# Reading a Nanobody Interface: Strand, Helix and Three Loops

## The target and its site

The target is a transcriptional activator from Yersinia, and the chain shown may be one domain of it. The binder is a nanobody, a single antibody domain that reaches its target mainly through three loops: CDR1, CDR2 and CDR3. Numbering runs sequentially along each chain as shown.

Target sequence: MKNWYLLSYKYGQVNRVQFGLDRLGVNSFSPSIQVKKVRSDSGTIRLVNEPMFPTYLFVEFDIESIHTTTISSTLGVNYFVKFGTEPKPIPLSLIHQLMNRSECSSQRNEEIDEIATIPDKKLRCALFIKLITQIPDSFEQNSLIKTHHLPATHQTLSS

Starting nanobody: QVQLVQSGGGLVQAGGSLRLSCAASVRLSGFLNMGWYRQAPGKQRELVADIFIDGSTKYADSGKGRFTISRDNAKNTVYLQMNRLKPEDTAVYYCHARDKNNWGDIAWGQGTQVTVSS

Predicted starting complex, target first:
């Protein structure tokens, strides 16, 4: 069964990565947001589309059909965002929200909507990764606080 | 630079069927979604149907149960099968495609007239 995962890629390499993934039959996308930019001199406001999560790409494949090392060996790929020892599927409802597909408000994650309003690119990524790697409070107190106390890009690979 | 070429519109009696086609100049894997909007005279353009890169679909209520969107990746083409057509379905139908990396970057087809006579 196909699932969605989060992949880190080298800055500036998204087209190379997606070309390689396409040849493997791996679907991918990078959601965008509109941000207001104020021109310094005139004060004029313009809307600019930017990646919502720079250096991260959502990928869809069947992990039983394509080994993760095949994907991570693609030119321009850094690593999978992992939860424990394995890449963990991202809930489909979150994926459809990021595709701007969902009409049902009971399926929307409000934290995703909040993240979309944040101008700081690094903060958006850190909060999203925290969101998708969150652990129930009772377990967090006992075993995993150290993996979640570093909000920016801390997973199985240190930056 | 992406071109979307539409075909399949026309005149049909109420209760009839039409199939719209939209051929892209590039592989469909380059799009997050493709589909149709429609615009009747004096009305705003409205979504009809979308098909997403993962094969999932979205339909407007006005066509739900009557319209089916599908794709043929080998032909770089998306299809809208419209059954049990009503005079209210009369409009210009526009194919669209959204880039998988920039949801605001949309290509549009030229438009095709669908006219449903009572």
């Amino acid at each position: 069964m196909k699932n969605w995962y989060l992949l880190s890629y080298k800055y500036g390499q998204v087209n190379r990565v997606q070309f390689g993934l396409d040849r493997l039959g791996v679907n991918s996308f990078s959601p965008s947001i509109q941000v207001k930019k104020v021109r310094s001199d005139s004060g004029t406001i313009r809307l600019v589309n930017e990646p919502m999560f720079p250096t991260y790409l959502f990928v869809e494949f069947d992990i039983e059909s394509i080994h993760t090392t095949t994907i991570s060996s693609t030119l321009g790929v850094n690593y999978f965002v992992k939860f424990g020892t394995e890449p963990k599927p991202i809930p489909l409802s979150l994926i459809h929200q990021l595709m701007n597909r969902s009409e049902c408000s009971s399926q929307r994650n409000e934290e995703i909507d909040e993240i979309a309003t944040i101008p700081d690119k690094k903060l958006r990524c850190a909060l999203f990764i925290k969101l998708i790697t969150q652990i129930p409070d009772s377990f967090e107190q006992n075993s995993l606080i150290k993996t979640h106390h570093l909000p920016a890009t801390h997973q199985t690979l240190s930056s | 630079q992406v071109q979307l070429v539409q075909s399949g519109g026309g005149l049909v009696q109420a209760g009839g069927s039409l199939r719209l086609s939209c051929a892209a100049s590039v592989r469909l894997s380059g799009f997050l979604n493709m589909g149709w909007y429609r615009q009747a005279p004096g009305k705003q353009r409205e979504l009809v149907a979308d098909i997403f890169i993962d094969g999932s679909t979205k339909y407007a209520d006005s066509g739900k149960g009557r319209f089916t969107i599908s794709r043929d990746n080998a032909k770089n083409t998306v299809y809208l099968q419209m059954n049990r057509l009503k005079p209210e379905d009369t409009a210009v139908y526009y194919c669209h495609a959204r880039d998988k990396n920039n949801w605001g970057d949309i290509a549009w087809g030229q438009g095709t007239q669908v006219t449903v006579s009572s």

Nothing here has been measured in a laboratory: the structures and the binding effects are all computed predictions.

The modelled site has two main parts. One is a run of target strand and loop from Asn27 to Ser32; the other is a helix that includes His96, Met99, Arg101 and Glu103. In the starting design, CDR1 sets Leu32 against the target's Phe29 and Met99, while Arg27 forms a salt bridge with the target's Asp22. CDR2 lays Phe52 on Met99 and Arg101, places Ile53 by Asn27, and pairs Lys58 with Glu103. CDR3 runs along the strand, with Lys100 and Asn101 near Gln18 and Ser30, and Trp103 against Ser32.

Each trial makes a swap in the best design so far, called the template. Try to guess each result before reading on.

## CDR3 beside the Ser32 strand

What happens when G104Y gives CDR3 a large aromatic side chain? The binder's Gly104 has no side chain to offer and only grazes the target's Asn49. With the swap, the nanobody is more likely to bind, by the model, and G104Y is carried into the template. Tyr104 now lies against the target's Ser32, Ile33, Gln34 and Asn49, and the neighbouring Trp103 gains contacts with Pro31 and Leu98. The likely reason is the added aromatic surface, which covers strand that glycine leaves bare.

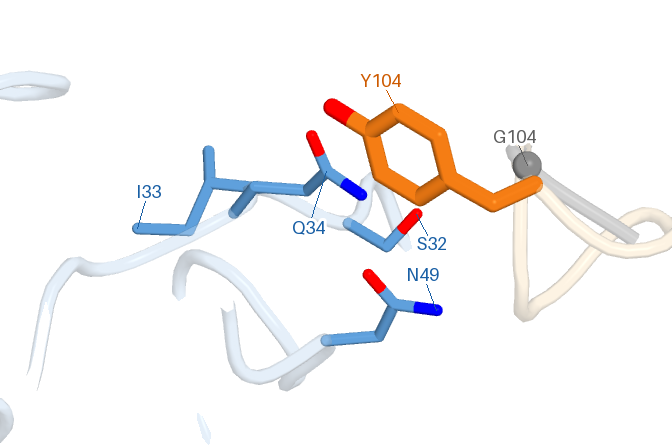
Close-up of G104Y, with the old side chain in gray, the new one in orange and the target's Ser32, Ile33, Gln34 and Asn49 in blue. In every panel, a dashed line is a polar contact in that particular model; the discussion ignores those that don't recur across predictions.

Would a smaller, stiffer residue serve at the same place? Y104P replaces the tyrosine that covers Ser32, Ile33, Gln34 and Asn49 on the target. Computed binding goes down sharply, so the template keeps Tyr104. Pro104 touches little beyond the edge of Asn49, and Trp103 loses its packing on the target's Pro31, Leu98 and Met99. Proline probably offers too little surface here, and its rigid ring may also suit the loop poorly.

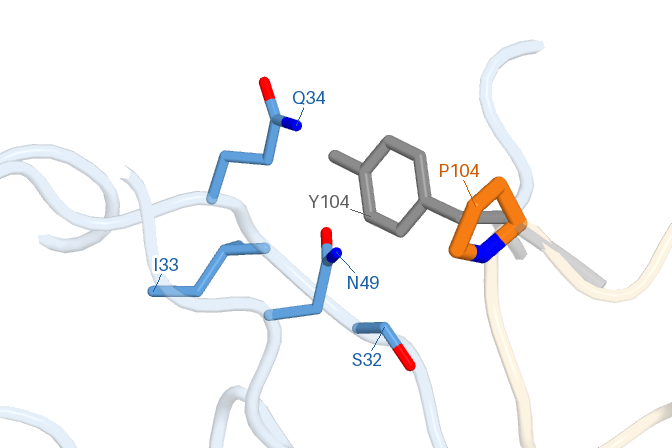
Close-up of Y104P, with the target's Ser32, Ile33, Gln34 and Asn49.

## CDR1 beside Phe29 and Met99

Leu32 of the binder rests on two greasy target residues, Phe29 and Met99. Does L32W, which brings a much larger aromatic ring, improve on that? The predicted effect is strongly negative, and the template is unchanged. No trustworthy arrangement emerges for the variant, so its contacts cannot be read. One plausible inference is that the tryptophan is too bulky for the space leucine fills.

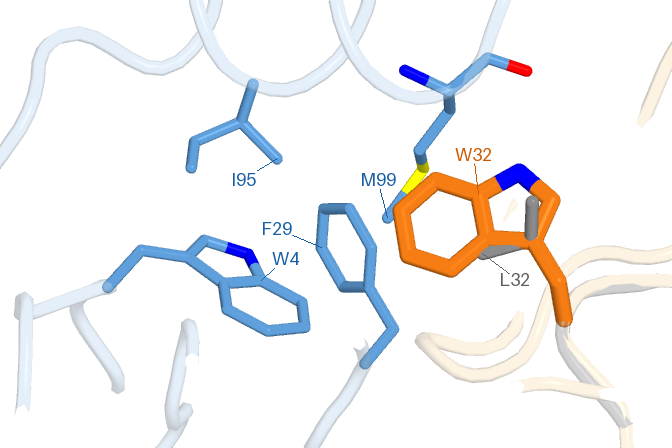
Close-up of L32W, the variant laid onto the earlier design's pose, with the target's Trp4, Phe29, Ile95 and Met99.

What about L32Y, a swap to a smaller aromatic that also carries a hydroxyl? The leucine it replaces makes the same contacts with Phe29 and Met99. This swap, too, is expected to reduce affinity by a large margin, and it is not kept. Yet Tyr32 still packs against both target residues and adds a side-chain hydrogen bond to the backbone of Met99. The contacts do not explain the drop; a gained hydrogen bond is no guarantee of a better prediction.

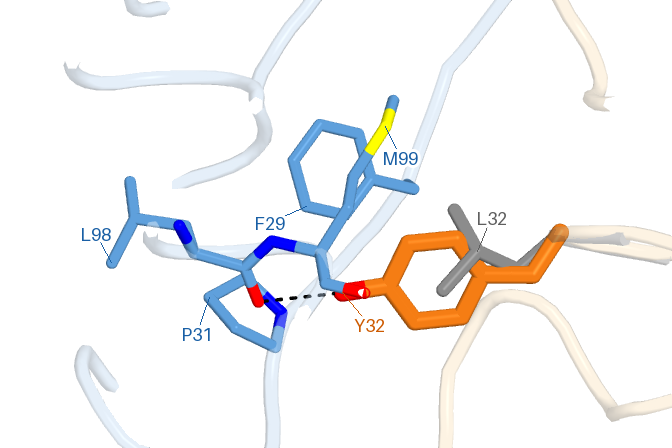
Close-up of L32Y, with the target's Phe29, Pro31, Leu98 and Met99.

## CDR3 at residues 102 and 103

Asn102 of the binder sits at the margin, only brushing the target's Ser32 and Asn49. Does N102Q, which lengthens the side chain but keeps its amide, matter? Computed binding stays about level, and the template keeps asparagine. Gln102 brushes the same two residues, though the binder's Tyr104 loses its contact with Ser32. A peripheral position that keeps its polar character plausibly has little to gain or lose.

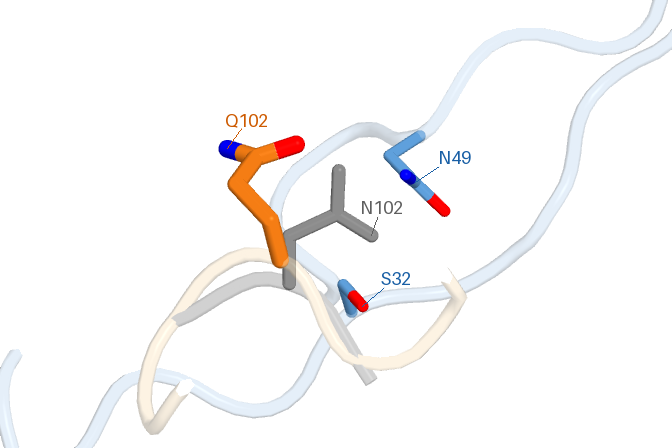
Close-up of N102Q, with the target's Ser32 and Asn49.

Next door, the binder's Trp103 packs on the target's Pro31, Leu98, Met99 and Asn100, and its backbone hydrogen-bonds to Ser32. Can W103K, a flexible and charged replacement, hold that ground? The variant is less likely to bind, by the model, and the swap is dropped. Lys103 makes only slight contact with the target's Asn15, and Tyr104 loses its packing on Ser32, Ile33 and Gln34. Asn102 picks up Ser32, a small return. Lysine probably cannot replace the broad aromatic surface of tryptophan.

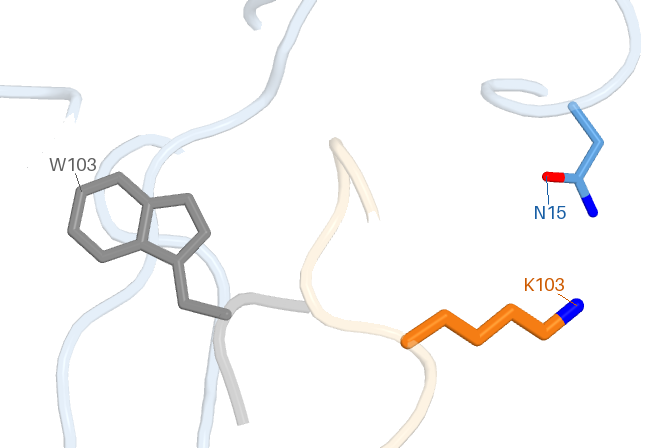
Close-up of W103K, the old binder laid onto the new pose, with the target's Asn15.

## CDR2 and the neighbouring CDR3 stem

In CDR2, the binder's Ile53 packs on the target's Trp4 and Asn27, and its backbone hydrogen-bonds to Asn27. What does I53R do by putting a long, positively charged chain there? The predicted effect is negative, and large; isoleucine stays. The model gives no dependable pose for the variant, so any new contacts remain unknown. A charged group is likely a poor stand-in for a greasy one beside Trp4.

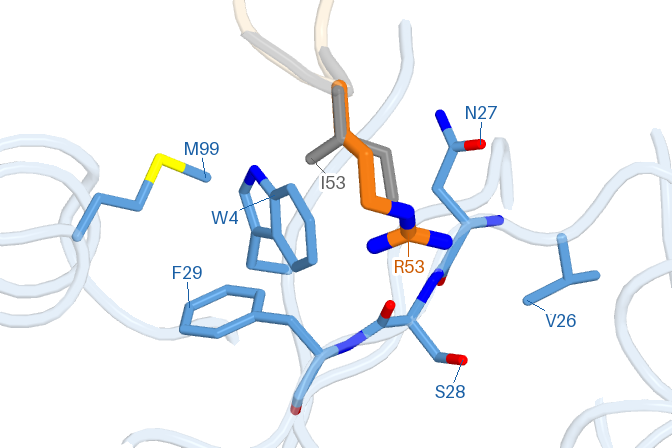
Close-up of I53R, the variant laid onto the earlier design's pose, with the target's Trp4, Val26, Asn27, Ser28, Phe29 and Met99.

The binder's Thr57 meets the target through its backbone, which hydrogen-bonds to Arg101. If T57V removes the side chain's hydroxyl, does binding suffer? The model sees no real difference, and the template keeps threonine. Val57 has only marginal contact with Arg101, and the backbone bond is no longer present. Since the threonine side chain itself makes no listed contact, its loss plausibly costs little.

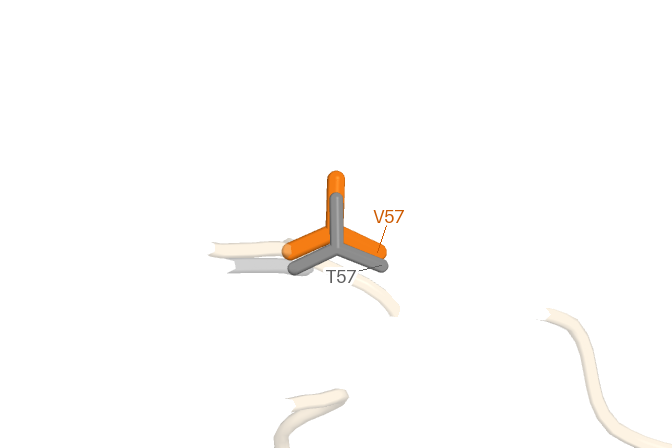
Close-up of T57V, in which no target residue is close enough to be drawn.

Lys100, in CDR3, packs on the target's Phe29 while its backbone bonds to the backbone of Ser30. Is K100H, with its shorter ring, an adequate substitute? Affinity is expected to fall a long way, so lysine remains. The variant's placement is too uncertain to say what His100 touches. Histidine is shorter and usually less charged than lysine, and either difference could matter here.

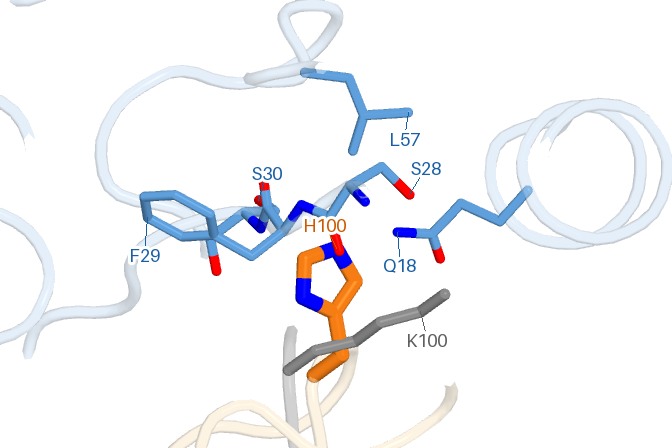
Close-up of K100H, the variant laid onto the earlier design's pose, with the target's Gln18, Ser28, Phe29, Ser30 and Leu57.

Ser56 of the binder is small and polar, with a side-chain hydrogen bond to the target's Arg101. What follows from S56R? Computed binding drops heavily, and the template holds on to serine. Again there is no reliable pose from which to read contacts. Placing a second positive charge near the target's Arg101 invites repulsion, which is a reasonable inference but not something the model shows directly.

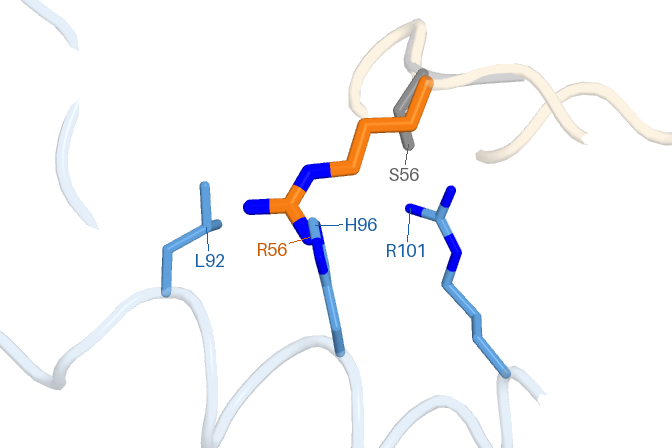
Close-up of S56R, the variant laid onto the earlier design's pose, with the target's Leu92, His96 and Arg101.

If a charged residue fails to improve position 53, would a neutral polar one do better? I53Q again replaces the isoleucine that touches Trp4 and Asn27. The variant is much less likely to bind, by the model, and is set aside. Gln53 still packs on Asn27 and its side chain hydrogen-bonds to the backbone of Ser28, but contact with Trp4 is gone, as is Phe52's packing on Met99. The new polar bond apparently does not repay the lost greasy contact.

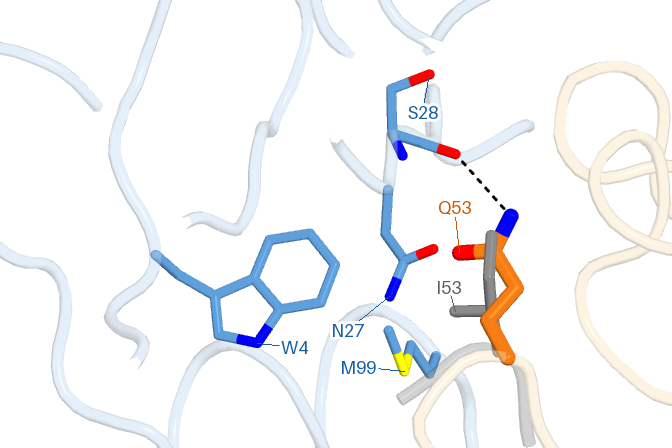
Close-up of I53Q, with the target's Trp4, Asn27, Ser28 and Met99.

## Both loops across strand and helix

Back at position 104, how does the smaller aromatic ring of Y104H compare with a tyrosine that spans Ser32, Ile33, Gln34 and Asn49? The two come out roughly even in computed binding, and tyrosine stays in the template. His104 keeps its packing on Gln34 and gains a hydrogen bond to Asn49, while the binder's Asp54 picks up one to His96. These gains may offset the strand contacts that the smaller ring gives up.

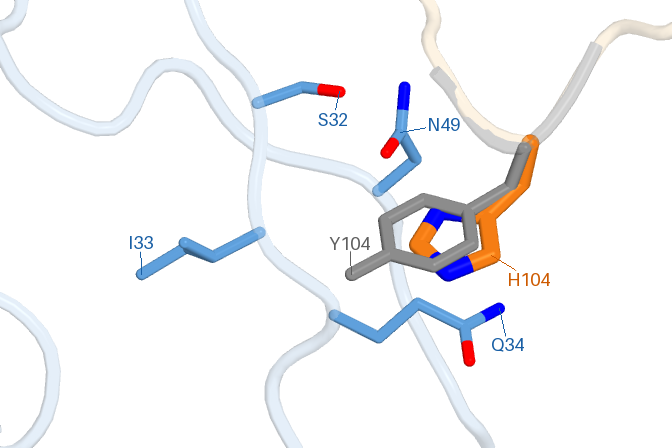
Close-up of Y104H, with the target's Ser32, Ile33, Gln34 and Asn49.

The binder's Phe52 packs on the target's Met99 and Arg101. Can F52M, greasy but not aromatic, take over? A large loss of affinity is predicted, and phenylalanine is retained. The computation does not settle on a pose for Met52. The flexible methionine lacks a flat aromatic face, which may be what this spot on the helix favors.

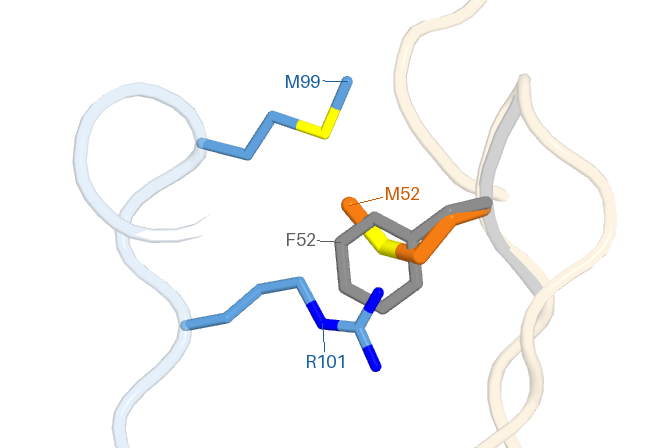
Close-up of F52M, with the target's Met99 and Arg101.

Position 56 comes up again, this time with S56Y. The serine has its hydrogen bond to the target's Arg101; is an uncharged aromatic worth more? Computed binding goes up, and the template now carries Tyr56 as well as Tyr104. Tyr56 packs on the target's His96, and Asp54 gains hydrogen bonds to Trp4 and His96. There are costs: Phe52 leaves Arg101, Trp103 leaves Met99, and the binder's Asp50 comes close to the like-charged Glu103. Ring-to-ring contact with His96, without arginine's added charge, is a likely reason for the gain.

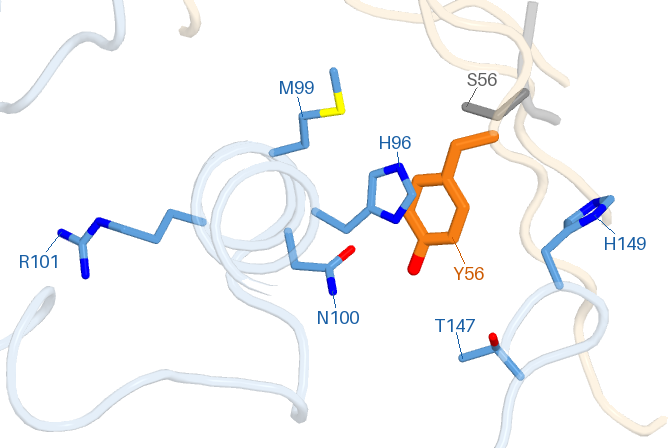
Close-up of S56Y, with the target's His96, Met99, Asn100, Arg101, Thr147 and His149.

Is a still larger aromatic better at position 104? Y104W replaces a tyrosine that packs on Ser32, Ile33, Gln34 and Asn49 and hydrogen-bonds through its side chain to the backbone of Gln34. Computed binding is essentially unchanged, so tyrosine stays. Trp104 packs on Gln34 and Asn49 but loses the other contacts. Its larger ring may make up for them.

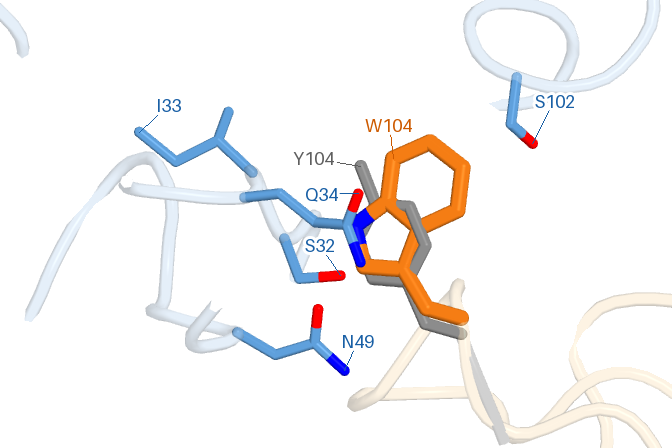
Close-up of Y104W, with the target's Ser32, Ile33, Gln34, Asn49 and Ser102.

Asn101 of the binder is compact and busy: its side chain hydrogen-bonds to the target's Gln18 and the backbone of Ser30, it packs on Ser30, and its own backbone bonds to Ser32. What does N101R do? It is expected to reduce affinity greatly, and asparagine stays. Arg101 on the binder bonds to the target's Asn15 and Gln18, but the contacts with Ser30 and Ser32 vanish. Lys100 gains a salt bridge with Asp22, while Arg27 and Ser29 lose their own bonds to that residue. The larger, charged side chain probably disturbs a close polar fit.

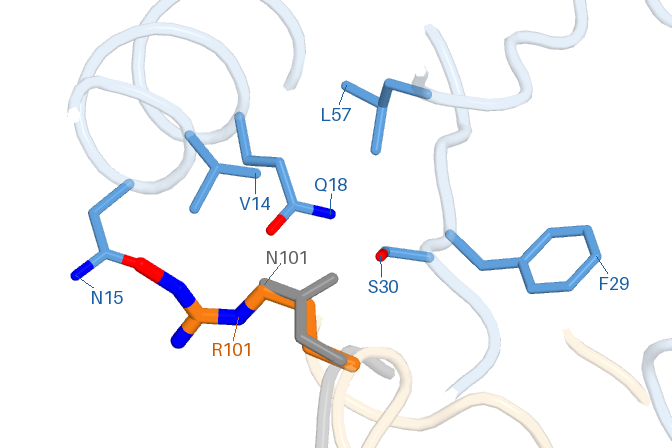
Close-up of N101R, with the target's Val14, Asn15, Gln18, Phe29, Ser30 and Leu57.

In the current template, the binder's Thr57 has no steady contact with the target. Does T57Y find one? The predicted effect is close to nil, and threonine remains. Tyr57 makes no lasting contact either, although Trp103 regains its packing on Met99. An aromatic ring plausibly adds little where it has no firm partner.

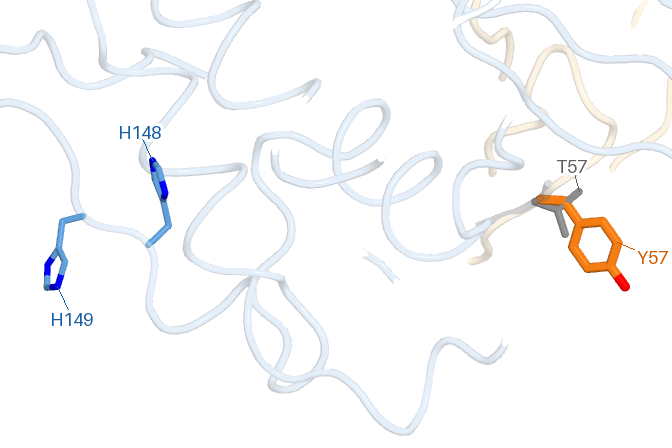
Close-up of T57Y, with the target's His148 and His149.

The best design overall is therefore the start plus G104Y + S56Y, and by the model it is more likely to bind than the starting nanobody.

Final nanobody: QVQLVQSGGGLVQAGGSLRLSCAASVRLSGFLNMGWYRQAPGKQRELVADIFIDGYTKYADSGKGRFTISRDNAKNTVYLQMNRLKPEDTAVYYCHARDKNNWYDIAWGQGTQVTVSS

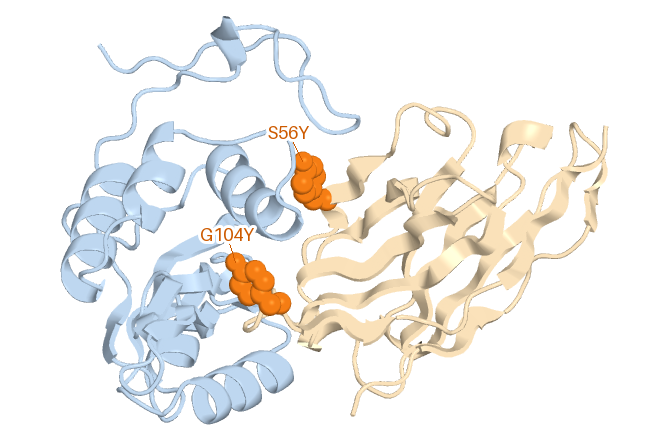
The whole final complex, with the target in pale blue, the binder in pale orange and the side chains that differ from the start as orange spheres.

## What this target wants from a binder

The predictions favor greasy and aromatic side chains at the centre of the interface. Leucine at 32 outranks both larger aromatics tried, beside Phe29 and Met99. Phenylalanine at 52 is preferred to methionine, and isoleucine at 53 to arginine or glutamine, near Trp4 and Asn27. Tryptophan at 103 is preferred to lysine.

Aromatic residues also suit two places nearer the rim. At 104, tyrosine outranks glycine and proline, while histidine and tryptophan do about as well. At 56, tyrosine by His96 outranks serine, and arginine does badly.

Along the strand, the predictions favor lysine at 100 over histidine, and compact, polar asparagine at 101 over arginine. Positions 57 and 102 tolerate the few changes tried, so they offer little leverage.

What to avoid, then, is charge in place of greasy surface, extra positive charge near Arg101, and bulk at position 32. A new hydrogen bond is not enough to recommend a swap: L32Y and I53Q each gain one and still fall far. The salt bridges from Arg27 to Asp22 and from Lys58 to Glu103 remain in the final model and look worth keeping, though no trial replaces those binder residues.